User: The target is a rhodanese domain-containing protein from Deinococcus.

Target sequence: MPEAVAYSAPMPLPEGVTVIDLRPPELRFAQPLEKLTALPVLAVSLQQIEDGAHGLNPQTGPLLVICERGVRSGLAAKYLRADGLDAVAYPGGVPALLREVGSG

Starting minibinder: HEEEEEELEEEIRELIELINRLMDSKHNYKKFLKKNRSLFRKAFEAFDDGDNRAALEYYRQILEEMRKFAAQ

Structure prediction before any mutation:
Amino acid sequence: MPEAVAYSAPMPLPEGVTVIDLRPPELRFAQPLEKLTALPVLAVSLQQIEDGAHGLNPQTGPLLVICERGVRSGLAAKYLRADGLDAVAYPGGVPALLREVGSG
Amino acid sequence: HEEEEEELEEEIRELIELINRLMDSKHNYKKFLKKNRSLFRKAFEAFDDGDNRAALEYYRQILEEMRKFAAQ
């Protein structure tokens, strides 16, 4: 499928993933993702992922990386995949997730 | 005016997709990411700040660096 014109749209969270929240503490505390999903949520920064100091491994399972706009998460997912992990980014970030859970 | 900003954002996302596809064709793309860490940071910070013209320019610079990397 060509992705050239596709932009962030609300998508339901896939089952069986662990959510990686890249956002800084102030944003995480203002809108905890744990209140939006029953999936496991881990806070890991882009810097930790860039440095290989993330502590994740294949036993964590498939990873869904979320940030504010979907760009940092895309970069983080590429780093994680280079480390051998099954990681994808959530398009559109937290605003898209909020629209999805609001059925809007 | 808003249409122009939407066009710039679309162009930026298309450029990111192109850069990602080019990286996927290289077994050592992590080396590229680390080498250009500062430039990637400038790019996504400009985009997050809504400075789409700066973001576009930074992502164009990333593409130029990818072409140099691929040529080595």

Model: Every structure and change in binding here is predicted, not measured.

User: What would you anticipate from E11F+R37K in the binder?

Model: A large decline in predicted binding. Binder R37 forms salt bridges with target E50 and D51, while E11 has no lasting contact. The candidate has no reliable pose. Lysine may span the two acids less well than arginine's broad tip, but neither substitution is tested alone.

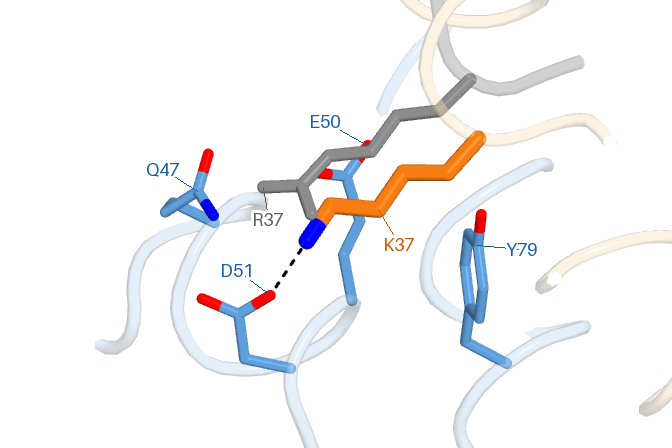
R37K near target E50 and D51, with the old side chain gray, the new one orange and target residues blue. Here and below, any dashes link polar atoms that lie close in one sampled model; the text counts only contacts that most of the models share.

User: Should R13L+F47Y+I62V be avoided?

Model: No, predicted binding improves, and this becomes the template, the design that further substitutions build on. R13L removes a positive charge beside target R69. Binder Y47 keeps phenylalanine's contacts with target R69 and V71 and adds a hydrogen bond to R69. Position 62 is off the interface. Less repulsion and the added bond may both help.

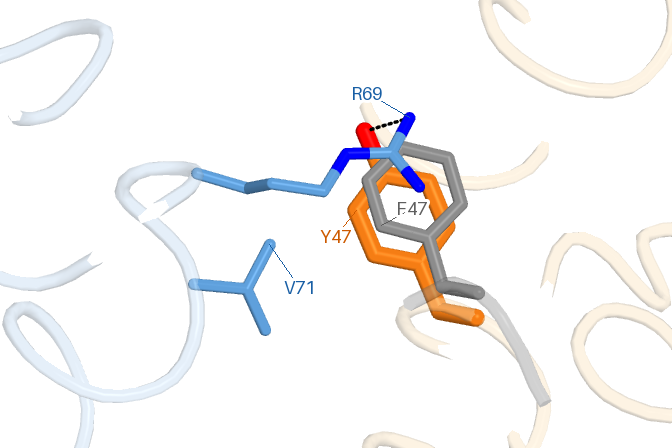
F47Y beside target R69 and V71.

User: Does F40I+E45Q leave binding unchanged?

Model: No, modelled binding goes down. On helix 2, I40 still rests against target L75, but Q45 gives up a faint contact with target R72, and binder L33 loses its backbone hydrogen bond to target Y79. Isoleucine, branched near the backbone, may seat the helix differently, though E45Q could contribute.

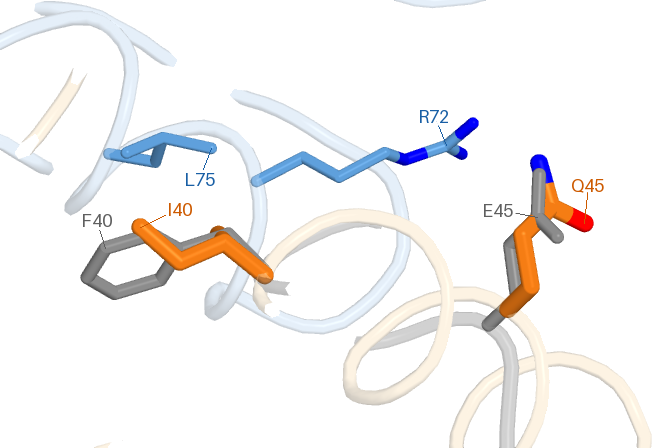
F40I+E45Q with target R72 and L75.

User: What would you expect from D24Y?

Model: A steep predicted decline. D24, on helix 1, forms a salt bridge with target K78. Tyrosine only lies against that lysine, and although binder N20 gains a hydrogen bond to it, neutral contacts seem a poor replacement for the charge pair.

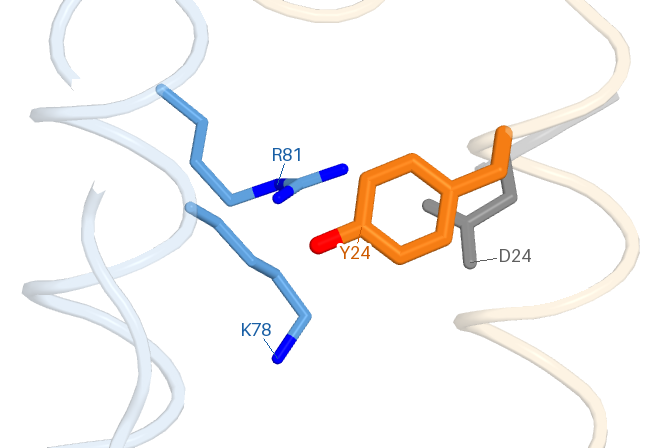
D24Y near target K78 and R81.

User: Should E6A+E7R+K68A be avoided?

Model: Not necessarily; it is predicted to be about neutral, and the template stays. None of these binder positions holds a contact with the target before or after, which probably explains why their charges can change.

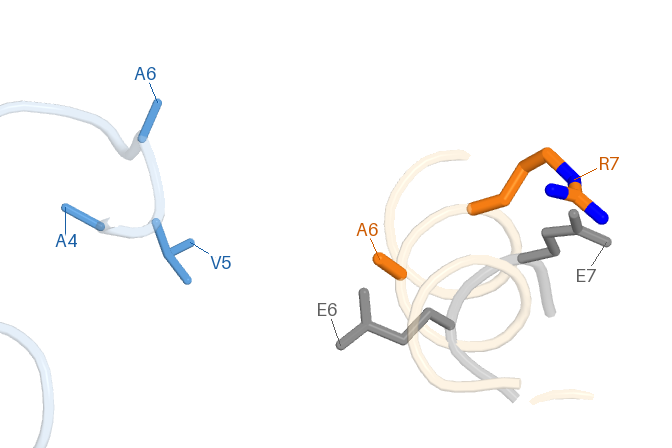
Binder E6A+E7R with target A4, V5 and A6.

User: Is binding unchanged by Y29L+K34R+Y59F?

Model: No, computed binding falls sharply. Binder Y29 nestles against target K78 and A82 and hydrogen-bonds to their backbone, whereas K34 and Y59 only graze target Y79 and V71, respectively. No dependable pose emerges. Leucine lacks tyrosine's ring and hydroxyl, making Y29L the likeliest cause, though it is not isolated.

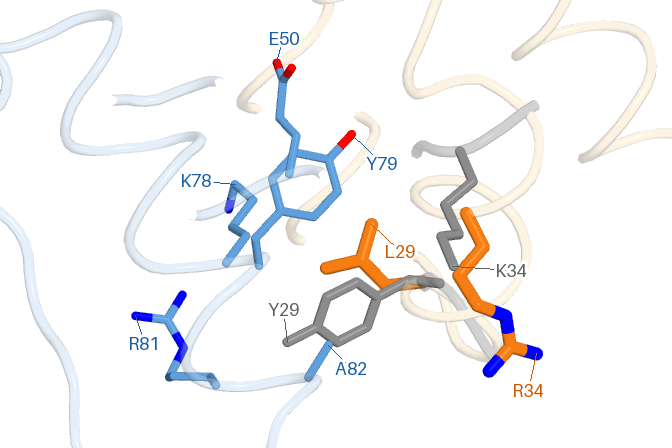
Y29L+K34R near target K78, Y79 and A82.

User: What outcome would you anticipate for K30H?

Model: A large predicted loss. Binder K30 touches target A82 and pairs with target D83. Histidine keeps the first contact but loses the salt bridge, and binder Y29 stops packing against A82. This site appears to need a longer, reliably positive side chain.

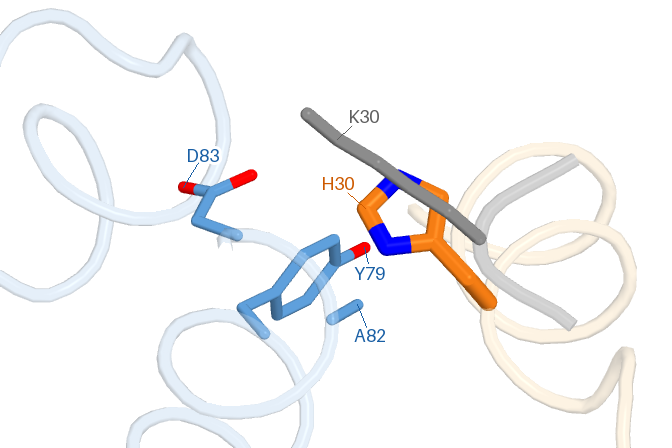
K30H with target Y79, A82 and D83.

User: Should I steer clear of N20D+M66F?

Model: No, it boosts predicted binding, and both substitutions join the template. Binder N20 already lies against target K78; aspartate keeps that fit and adds a salt bridge, joining binder D24 around the lysine. That plausibly explains the gain, although F66, off the interface on helix 3, could act indirectly.

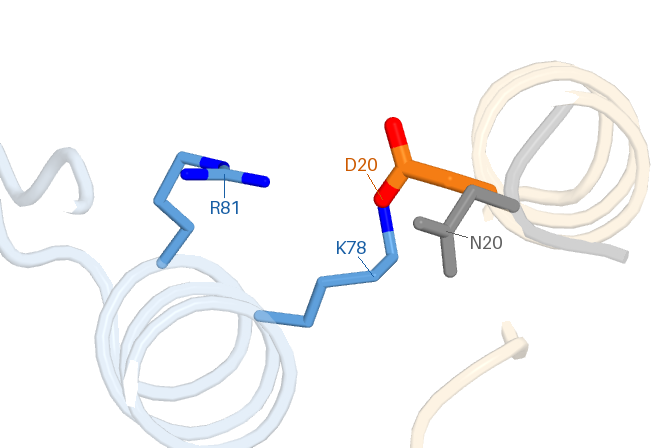
N20D near target K78 and R81.

User: Does F40L leave binding unchanged?

Model: Yes, essentially, in the prediction, so the template keeps F40. Leucine still covers target L75. Binder D20, K30 and L33 gain contacts with target R81, Y79 and L75, respectively, while Y47 loses a hydrogen bond to target R69. A ring seems unnecessary here, so the earlier isoleucine candidate may have suffered from its shape or from E45Q.

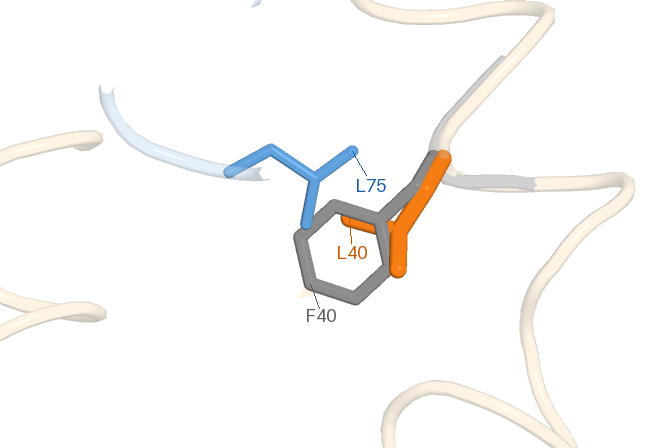
F40L beside target L75.

User: How would you expect K30L+K34M+Y59I to fare?

Model: Far worse in predicted binding. Leucine cannot keep binder K30's salt bridge with target D83, and the other substitutions alter light contacts with target Y79 and V71. The candidate cannot be placed with confidence, so its contacts are unknown, but the result agrees with K30H.

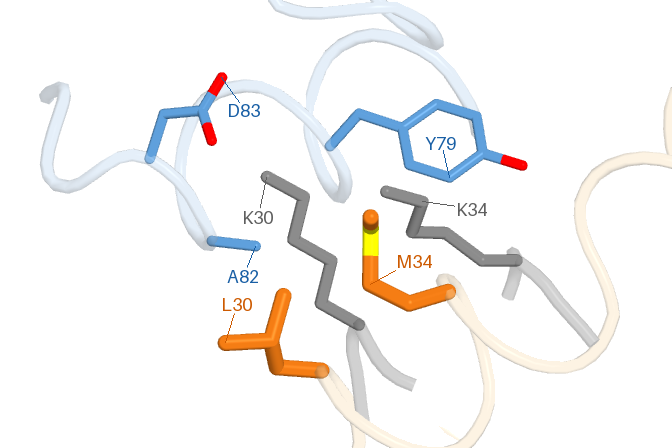
K30L+K34M near target Y79, A82 and D83.

User: Should E9R+K42A+F44V be avoided?

Model: Yes, predicted binding drops. E9R replaces a salt bridge to target R69 with a like charge. Binder F44 sits among target L46, R72 and L75; the smaller valine picks up V71 but no longer reaches L46. Binder Y29 and Y47 each lose a hydrogen bond, while position 42 stays out of contact. Repulsion and poorer filling could both matter.

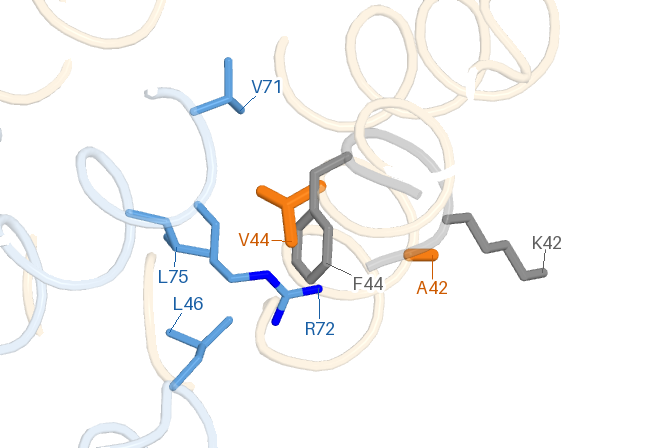
K42A+F44V with target L46, V71, R72 and L75.

User: Does binding stay the same with L18E+F44V+Y47F?

Model: No, it is computed to weaken. V44 again misses target L46, F47 lacks tyrosine's extra hydrogen bond to target R69, and binder D20 loses its salt bridge with target K78. Position 18 makes no lasting contact. Two declines involving F44V suggest that bulk matters there, though neither isolates it.

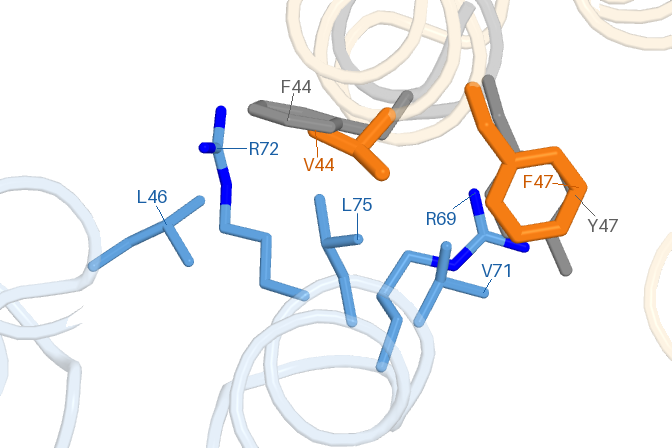
F44V+Y47F with target L46, R69, V71, R72 and L75.

User: If I tried I16M, what would you anticipate?

Model: A decline in modelled binding. Both side chains meet target V71 from helix 1, and binder K30 even gains a contact with target Y79. The contacts do not explain this loss.

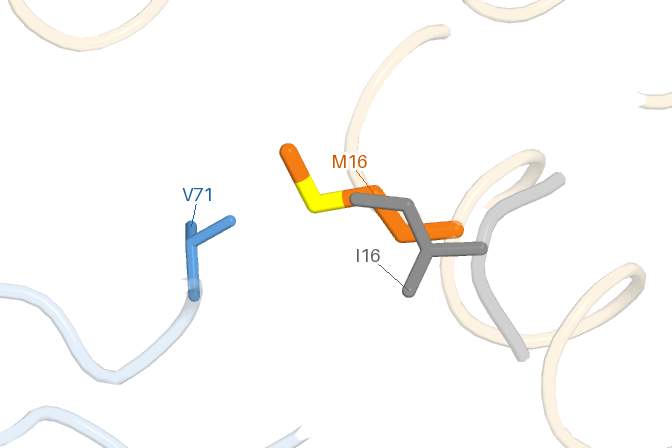
I16M beside target V71.

User: Is L13M+E14V+Y47H one to avoid?

Model: Yes, binding is expected to drop. H47 still hydrogen-bonds to target R69, but loses the backbone bond there and the packing against target V71. Binder M13 now meets V71, K30 and L33 gain packing, and position 14 stays clear. Those gains may not make up for the smaller, more polar ring.

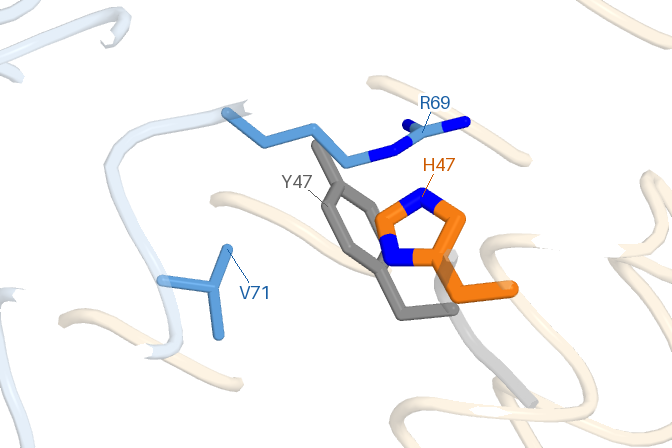
Y47H beside target R69 and V71.

User: Does E9K+E10R+Q61E leave binding unchanged?

Model: Yes, predicted binding is about the same, and the template stays. E9K removes the salt bridge to target R69, and binder Y47 loses its hydrogen bonds to that arginine, so these links seem dispensable here. Positions 10 and 61 remain off the interface. Unlike R9 earlier, K9 does not stay near R69, perhaps escaping repulsion.

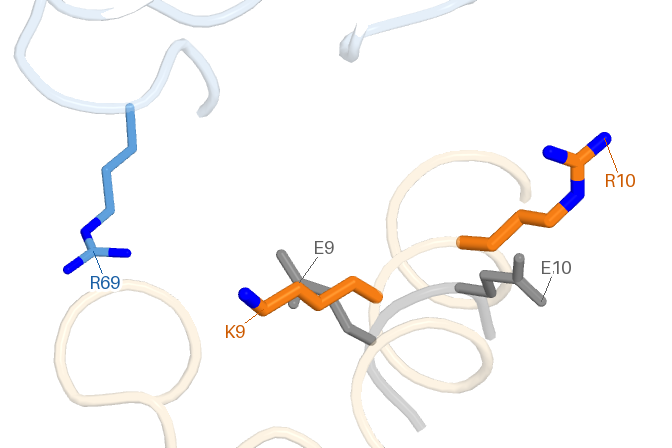
E9K+E10R with target R69.

User: What would you expect from E9D+D20Q+D24Y?

Model: A large predicted decline. Both binder acids that pair with target K78 become neutral, and the acid facing target R69 is shortened. No trustworthy pose results. Since D24Y alone is very damaging and position 9 can tolerate lysine, losing the charges around K78 is the likelier cause.

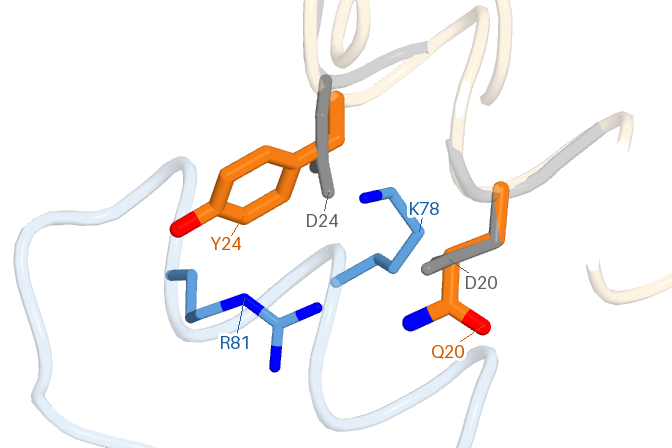
D20Q+D24Y laid onto the template's pose, with target K78 and R81.

User: Should N52Y be avoided?

Model: No, it raises predicted binding and enters the template. N52, on helix 3, has no lasting target contact, whereas tyrosine hydrogen-bonds to target R69, probably thanks to its longer reach. Binder D20 also gains a salt bridge with target R81. Here the gain belongs to a single substitution.

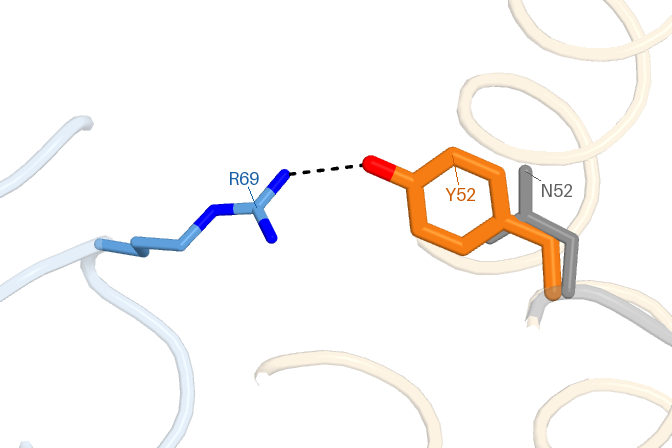
N52Y beside target R69.

User: Which design is best overall?

Model: The one carrying R13L+N20D+F47Y+N52Y+I62V+M66F, with a confidently modelled interface and far better predicted binding than the start.

Final sequence: HEEEEEELEEEILELIELIDRLMDSKHNYKKFLKKNRSLFRKAFEAYDDGDYRAALEYYRQVLEEFRKFAAQ

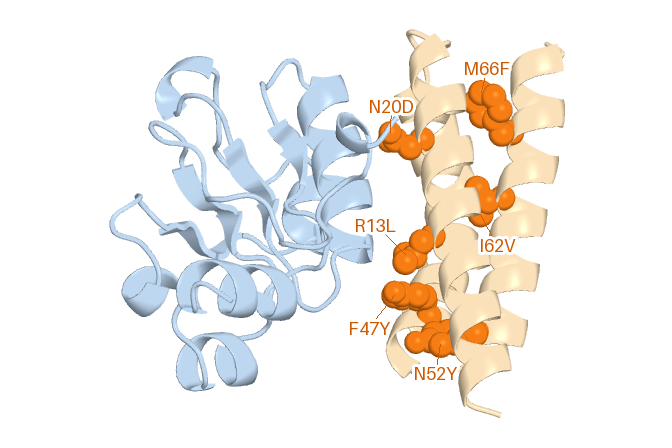
The final complex, with the target pale blue, the binder pale orange and side chains that differ from the start as orange spheres.

User: What does this target want from a binder?

Model: The predictions favor a hydrophobic center surrounded by complementary charges. Binder I16, F40, F44 and Y47 cover target L46, V71 and L75, with leucine tolerated at 40. Acids at binder 20 and 24 hold target K78, with D20 also reaching R81, and binder D48 pairs with target R72. Binder K30 meets target D83, while R37 and R41 face the target's E50 and D51 patch. Tyrosine suits binder 29, bonding to the target backbone, and 52, reaching target R69.

The predictions argue most clearly against removing the charges at binder 24 and 30, and also against methionine at 16. Less certainly, because the evidence comes from combined substitutions, they disfavor smaller side chains at 29, 44 and 47, lysine at 37, isoleucine at 40, and arginine close to target R69.